# Side-chain swaps in a minibinder against Gloeobacter Gll0258

The target was the Gll0258 protein from Gloeobacter: MEAPLQTTEPIDRQPDSITLPTLIESYVDTFNRHDLTALGKLFHPQATLVAPINVQVKGREAIVDYVAFKAKGMSIEVENIAVEADTVILGGRVRCPAFRVRAHWHFRIIQGSIARLHLRLVASMQELLPLKDAGYGE

The starting minibinder was: SPEEDRRKAIEINRELTEALKKAKTKKEKMEIIKEKLSEFEKYGKDQAAIEDFGNTVFGYYFLGQ

Predicted complex (target, then binder):
């Protein structure tokens, strides 16, 4: 007698709904709307972002600048979430006109602010192999 | 062996990184990526090596780093 529900959200620790924590929902929403002012307010003033190729970006203002210039045109598609103590692991995809790739976001949250965010690209060969036939001349 | 495959995969990723730094156009970068991906495919079985290779590809070609 299980309902045929088509949710793509992971198991939520909250018993009465499948929802993102408010902070994480705000992060995804402000990132996707490119609302840099609102996005910046979600981070601790001394937060750290670790981005692909081990780029460490320290400080709220530097993180906002990074998003403005390096993540322009990108959006986040959420697929699942896992919450464990002060850590949230968001699973999903980064999408832009040029590519779509699976990613994991590891948030460390302190007093309602993002203190550390580690973005990892978890590309599989399945996601990489199409590049052999991609775009420019093929 | 798995350790040898991982070493080769890491070496291919290093070669990719060096070549992408020298390339001047996105067309050149994509041709380098296609060649190195074909090489990488033989050895890239470890998820960490695949993630590193993908980060190099997406970092230099698509993210403009």
């Amino acid at each position: 007698m299980e309902a045929p529900l088509q949710t793509t959200e992971p198991i939520d620790r909250q018993p009465d709904s499948i929802t993102l924590p408010t902070l994480i929902e705000s992060y995804v929403d402000t990132f996707n709307r490119h609302d840099l002012t609102a996005l910046g307010k979600l981070f601790h003033p001394q937060a750290t972002l670790v981005a692909p190729i081990n780029v460490q970006v320290k400080g709220r203002e530097a993180i906002v600048d990074y998003v403005a210039f390096k993540a322009k045109g990108m959006s986040i598609e959420v697929e699942n979430i896992a919450v464990e103590a002060d850590t949230v692991i968001l699973g999903g995809r980064v999408r832009c006109p040029a590519f779509r790739v699976r990613a994991h976001w590891h948030f460390r949250i302190i007093q309602g602010s993002i203190a550390r965010l580690h973005l990892r690209l978890v590309a599989s060969m399945q996601e990489l192999l199409p590049l052999k036939d991609a775009g420019y001349g093929e | 062996s798995p350790e040898e495959d991982r070493r080769k995969a890491i070496e291919i990723n290093r070669e990719l990184t060096e070549a992408l730094k020298k390339a001047k156009t996105k067309k050149e970068k994509m041709e380098i990526i296609k060649e190195k991906l074909s090489e990488f495919e033989k050895y890239g079985k470890d998820q960490a090596a695949i993630e590193d290779f993908g980060n190099t590809v997406f970092g230099y070609y698509f993210l403009g780093q």

Nothing here was measured, as both the structures and the outcomes are computational predictions.

## Round 1: Ile50 to Met, Asn55 to Phe

Both swaps fell in binder helix 3, where Ile50 lay against target Ser124 and Met125, and Asn55 against target Pro52 and Leu121. The variant came out far behind the starting design in the prediction, so the start remained the reference, the design to beat. No reliable bound arrangement emerged. A phenyl ring may have been too bulky at 55, though either swap could have been responsible.

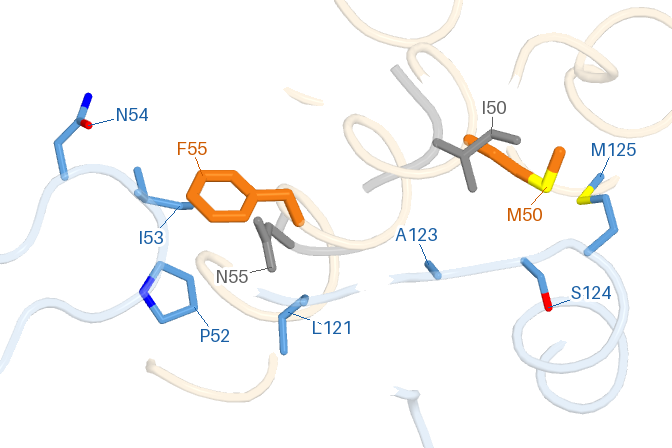
Asn55 to Phe and Ile50 to Met, with old side chains gray, new ones orange, and target residues including Pro52, Leu121 and Met125 blue. The close-ups each come from a single predicted structure, whose polar contacts are dashed; the text goes by what most predictions agree on, which may be fewer bonds.

## Round 2: Ile50 to Glu, Asn55 to Tyr

The same binder positions took a charge beside target Ser124 and Met125 and a phenol ring beside target Pro52 and Leu121. This pair also came out far behind and could not be placed with confidence. Crowding at 55 was again plausible, as was the cost of putting a carboxylate against methionine.

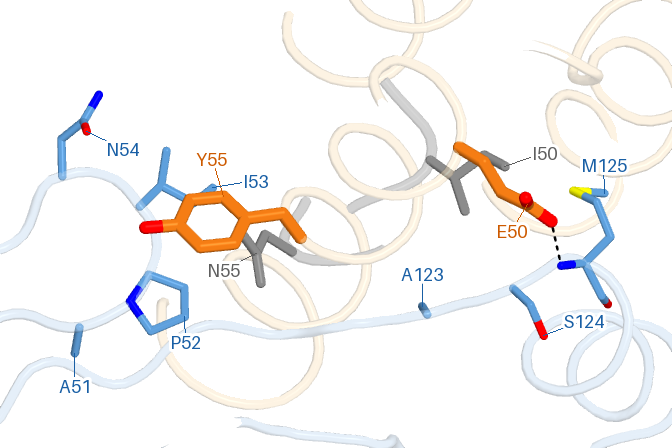
Asn55 to Tyr and Ile50 to Glu near target Pro52, Ile53, Ser124 and Met125.

## Round 3: Ile33 to Met, Gly59 to Ala

Ile33, in binder helix 2, had no consistent target contact, and Gly59 in helix 3 only grazed target Ile53. In the prediction this variant came out ahead, and it became the reference.

Met33 reached target Leu131, and Ala59 rested on target Pro52. Binder Phe58 traded target Val101 for Pro52 and Met74, while binder Tyr60 left target Ile53. Alanine probably steadied the helix while offering a methyl group to the proline ring, although its share of the gain was not isolated.

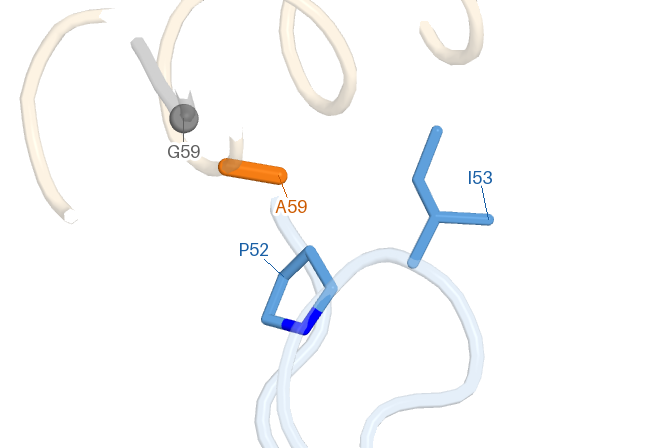
Gly59 to Ala beside target Pro52 and Ile53.

## Round 4: Asp46 to Glu, Gly54 to Ala

Asp46 sat in a binder loop without a regular partner. Gly54, in helix 3, brushed target Phe99, Leu121, Ala123 and Leu128. The pair came out ahead, and both swaps were carried forward.

Glu46 made no lasting contact either, but Ala54 settled against target Leu121, and binder Phe53 picked up target Leu128. Filling a small hydrophobic gap with a helix-favoring residue seemed the likelier explanation, though the loop swap may have contributed.

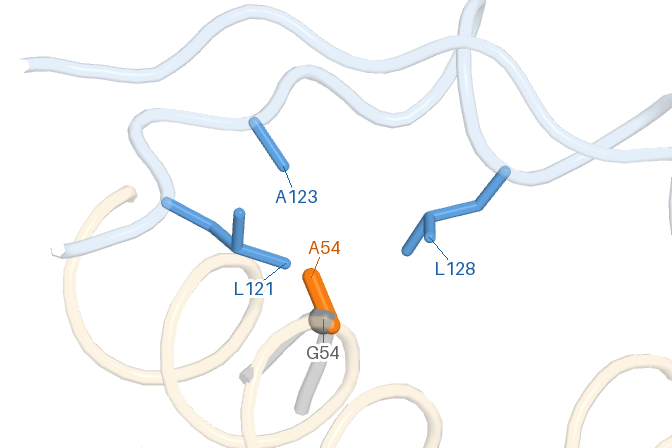
Gly54 to Ala among target Leu121, Ala123 and Leu128.

## Round 5: Leu37 to Ile, Leu63 to Ser

In the reference, Leu37 of binder helix 2 touched target Leu128, Leu129, Leu131 and Lys132, while Leu63 of helix 3 touched target Lys70 and Met74. The prediction put the variant far behind, without a dependable complex. Serine removed most of a hydrophobic side chain, and isoleucine moved a branch next to the backbone, which helices tolerate less well. Either could have disturbed the fit.

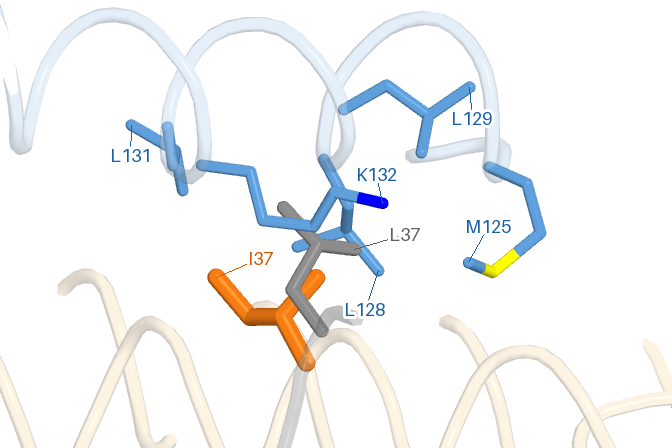
Leu37 to Ile with target Leu128, Leu129, Leu131 and Lys132.

## Round 6: Leu37 to Lys, Gln65 to Asn

Binder Leu37 faced that same stretch of target leucines and Lys132. Gln65, the binder's last residue, leaned on target Val55 and hydrogen-bonded to Tyr66. Together the swaps came out far behind, and the binder's position was left uncertain. Lysine presumably fitted poorly on a greasy patch beside another positive charge, and the shorter asparagine may have fallen short of the tyrosine.

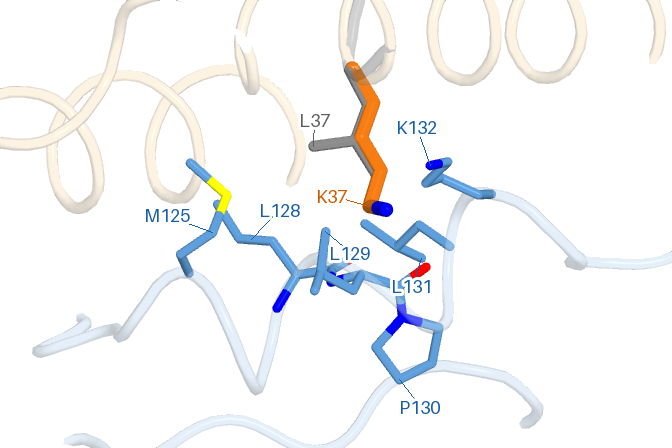
Leu37 to Lys, with the variant laid onto the reference pose near target Leu128, Leu129, Leu131 and Lys132.

## Round 7: Asn55 to Lys, Phe62 to Asn

By now binder Asn55 touched target Pro52 and Leu121 and also hydrogen-bonded to the Leu121 backbone. Further along helix 3, Phe62 covered target Cys96, Phe99 and Leu131. This design finished far behind the reference in the prediction.

Lys55 lay against target Pro52 and Ile53 without the backbone bond. Asn62 had left the hydrophobic patch and bonded to the backbone of target Lys70 and Lys72. Those new polar contacts apparently could not repay the loss of the ring and the original hydrogen bond.

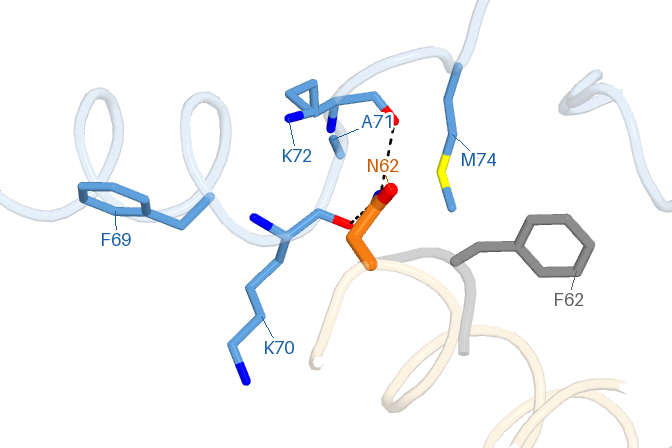
Phe62 to Asn, with the old binder laid onto the new pose beside target Lys70, Lys72 and Met74.

## Round 8: Gly44 to Met, Gln47 to Met

Binder loop residue Gly44 skimmed target Met125, and Gln47 in helix 3 hydrogen-bonded to the backbone of target Ala123. With methionine at both, the design came out far behind. There was no trustworthy pose to inspect, but a methionine side chain cannot replace glutamine's hydrogen bond, and the loop may have needed glycine's flexibility.

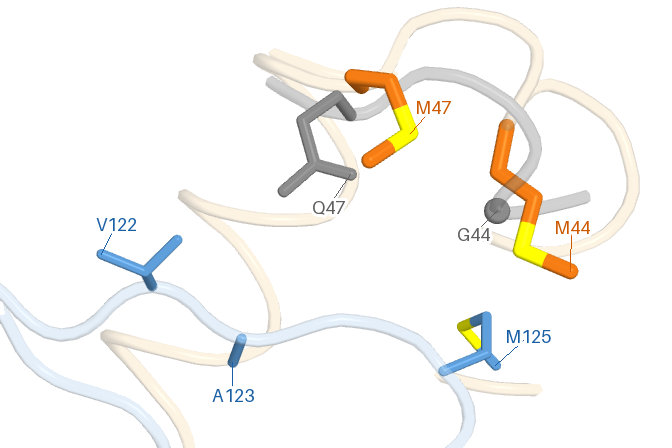
Gln47 to Met and Gly44 to Met near target Val122, Ala123 and Met125.

## Round 9: Met33 to Ile, Glu51 to His

Binder Met33, which touched target Leu131, returned to its starting identity. Glu51 in helix 3 had been resting on target Val122. The result came out ahead in the prediction and took over as the reference.

Ile33 and His51 kept those same partners, while binder Gln47 lost its bond to target Ala123 and binder Leu37 lost target Leu131. The contacts did not explain the gain. They did suggest that neither methionine at 33 nor the Gln47 bond was essential.

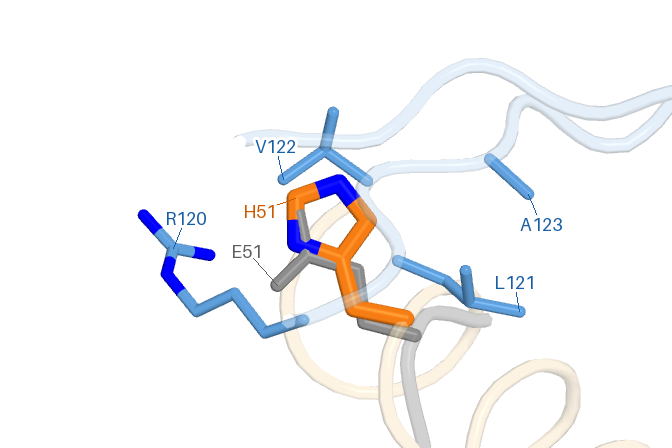
Glu51 to His alongside target Arg120, Leu121, Val122 and Ala123.

## Round 10: Phe62 to Met, Leu63 to Phe

These swaps moved an aromatic ring one place along binder helix 3. Phe62 had contacted target Cys96, Phe99 and Leu131, and Leu63 target Lys70 and Met74. The rearranged design came out far behind.

The binder shifted, with Met62 on target Met74 and Val94, and Phe63 on target Pro52, Met74, Leu119 and Leu121. Binder Lys34 lost its hydrogen bond to the backbone of target Ala134. The new ring may have competed for the pocket used by binder Phe58.

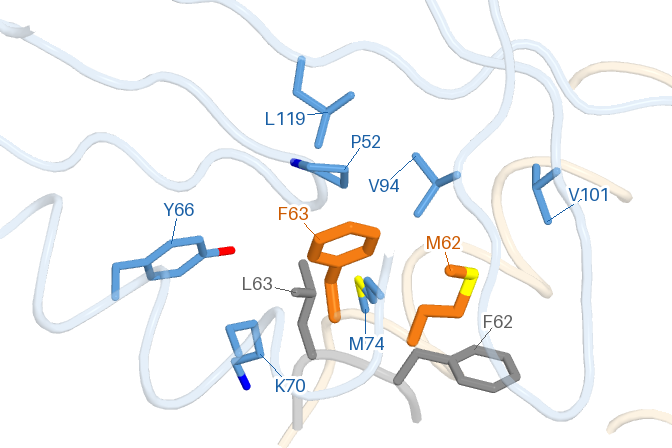
Leu63 to Phe and Phe62 to Met among target Pro52, Met74, Val94 and Leu119.

## Round 11: Leu37 to Gly, Ile50 to Val

Binder Leu37 sat on target Leu128 and Lys132, and binder Ile50 on target Ser124 and Met125. Shortening both left the variant far behind in the prediction, with no convincing placement. Glycine was the more drastic swap, removing a side chain and probably loosening helix 2, but valine's effect could not be separated from it.

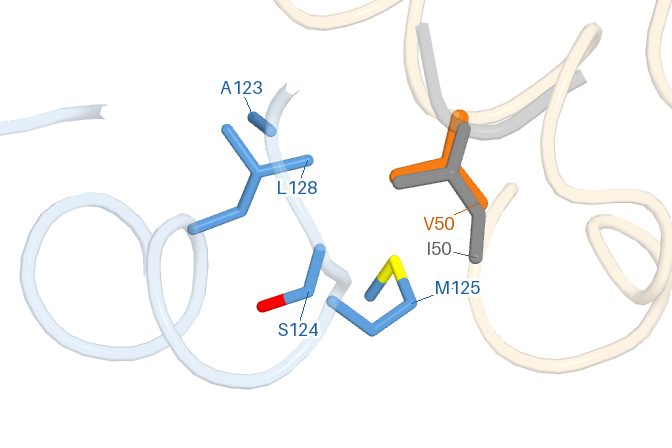
Ile50 to Val next to target Ser124, Met125 and Leu128.

## Round 12: Glu41 to Asp, Phe62 to Ile

Glu41 in binder helix 2 touched target Leu129 and formed a salt bridge with Lys132. Binder Phe62 lay over target Cys96, Phe99 and Leu131. The variant came out behind, though by less than the earlier losers.

Asp41 preserved the contact and the salt bridge. Ile62 held target Cys96 and Phe99 but exchanged Leu131 for Met74. Keeping the charge and the hydrophobic character may have limited the damage, with the shorter side chains fitting less well.

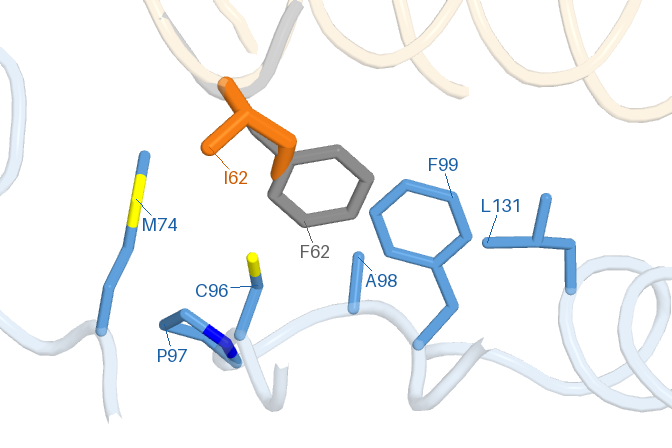
Phe62 to Ile with target Met74, Cys96, Phe99 and Leu131.

## Round 13: Gly44 to Val, Asn55 to Gly

Binder Gly44 made glancing contact with target Met125, while binder Asn55 met target Pro52 and Leu121 and bonded to the latter's backbone. In the prediction, this combination fell far behind.

Val44 still only skimmed the methionine, and Gly55 hardly reached its neighbors. Binder Ala54 and Ala59 also came off target Leu121 and Pro52, respectively. Every replacement of Asn55, large or small, had accompanied a large loss, suggesting that its compact amide helped seat the helix.

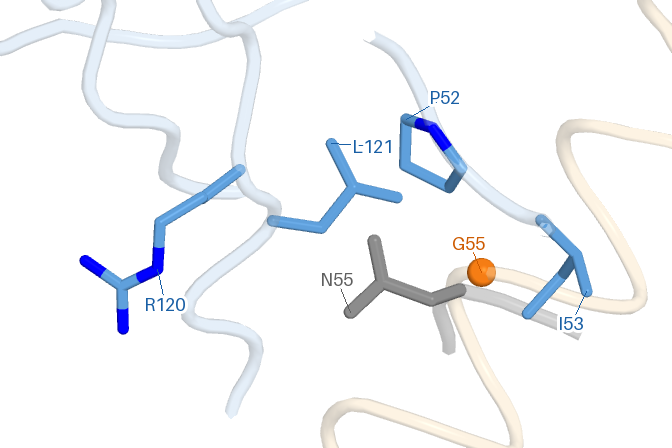
Asn55 to Gly near target Pro52, Ile53 and Leu121.

## Round 14: Leu63 to Phe, Gly64 to Trp

Binder Leu63 rested on target Lys70 and Met74, and the backbone of the following loop residue, Gly64, hydrogen-bonded to that lysine. The aromatic pair came out far behind.

Phe63 touched target Pro52 and Met74, while Trp64 scarcely met target Pro52 and Val55. Neither engaged the lysine, and binder Ala54 lost target Leu121. Extra bulk at the tip may have pried the helix from its seat.

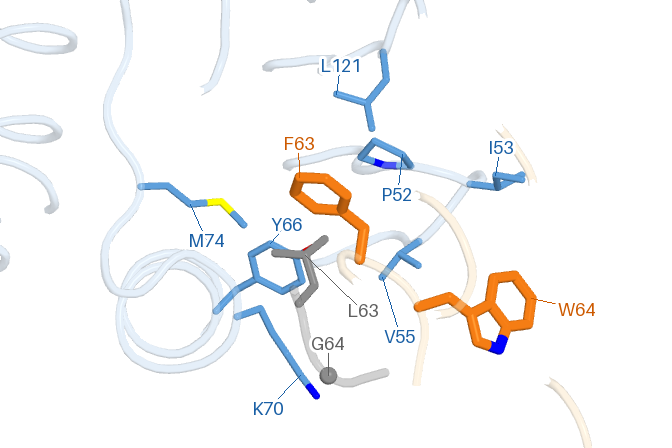
Leu63 to Phe and Gly64 to Trp around target Pro52, Val55, Lys70 and Met74.

## Round 15: Leu37 to Ile, Phe58 to Tyr

Binder Leu37 contacted target Leu128 and Lys132. Phe58, in helix 3, occupied a pocket formed by target Pro52, Met74, Val94, Phe99, Leu119 and Leu121. The prediction placed this variant far behind.

Ile37 kept its partners and added target Leu129 and Leu131, whereas Tyr58 touched only target Val101 and Leu121. That pointed toward tyrosine, whose hydroxyl would be costly to bury in a nonpolar pocket, although isoleucine at 37 had also featured in an earlier loss.

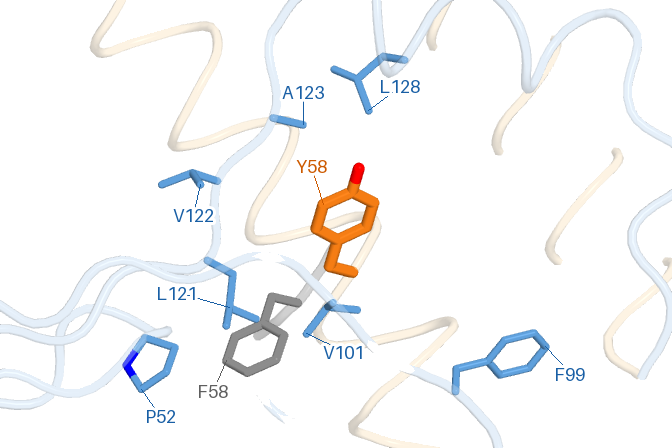
Phe58 to Tyr among target Pro52, Phe99, Val101 and Leu121.

## Round 16: Ala54 to Trp, Phe62 to Tyr

On binder helix 3, Ala54 touched target Leu121, and Phe62 touched target Cys96, Phe99 and Leu131. This design came out far behind, leaving the reference unchanged. No credible complex was predicted. Tryptophan probably overfilled a space suited to a methyl group, and tyrosine may have added an unsatisfied hydroxyl.

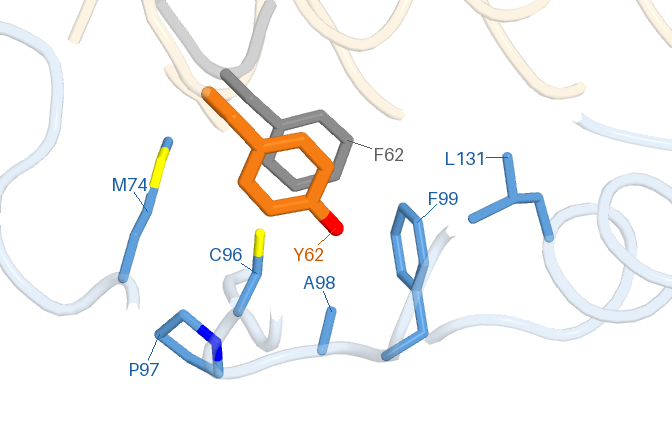
Phe62 to Tyr beside target Cys96, Phe99 and Leu131.

## The resulting design

The best design was the one from round 9: SPEEDRRKAIEINRELTEALKKAKTKKEKMEIIKEKLSEFEKYGKEQAAIHDFANTVFAYYFLGQ

It carried Asp46 to Glu, Glu51 to His, Gly54 to Ala and Gly59 to Ala. It came out far ahead of the start, with a confidently predicted interface.

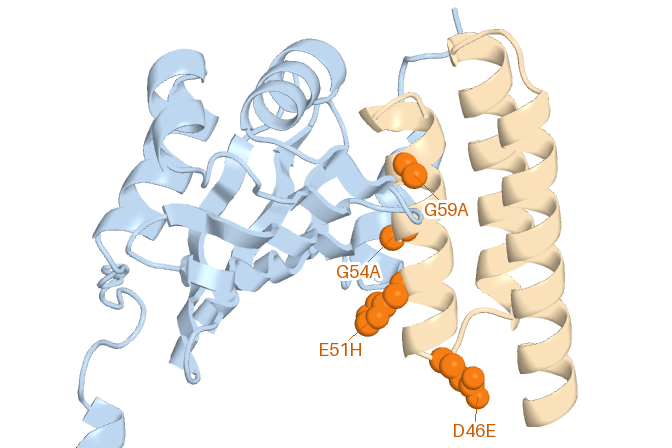
The final complex, with the target pale blue, the binder pale orange, and side chains that differ from the start as orange spheres.

## What this target wants from a binder

The predictions favored a largely hydrophobic face on helix 3. Binder Phe58 filled the pocket around target Met74, Phe99 and Leu121, flanked by binder Phe62 on target Cys96 and Phe99, and binder Leu63 on target Lys70 and Met74. Alanine suited binder positions 54 and 59, and asparagine at 55 supplied a hydrogen bond to the target's Leu121 backbone. Binder Ile50 covered target Met125, with binder His51 on target Val122.

On helix 2, the favored designs kept Leu37 against target Leu128, Glu41 paired with target Lys132, and Lys34 bonded to the backbone of target Ala134.

The predictions disfavored polar groups at binder positions 58 and 62, large rings at 54, 55, 63 and 64, and replacement of Leu37, Gly44, Ile50 or Asn55. Because the swaps came in pairs, each single-position preference remains an inference, best supported where different replacements pointed the same way.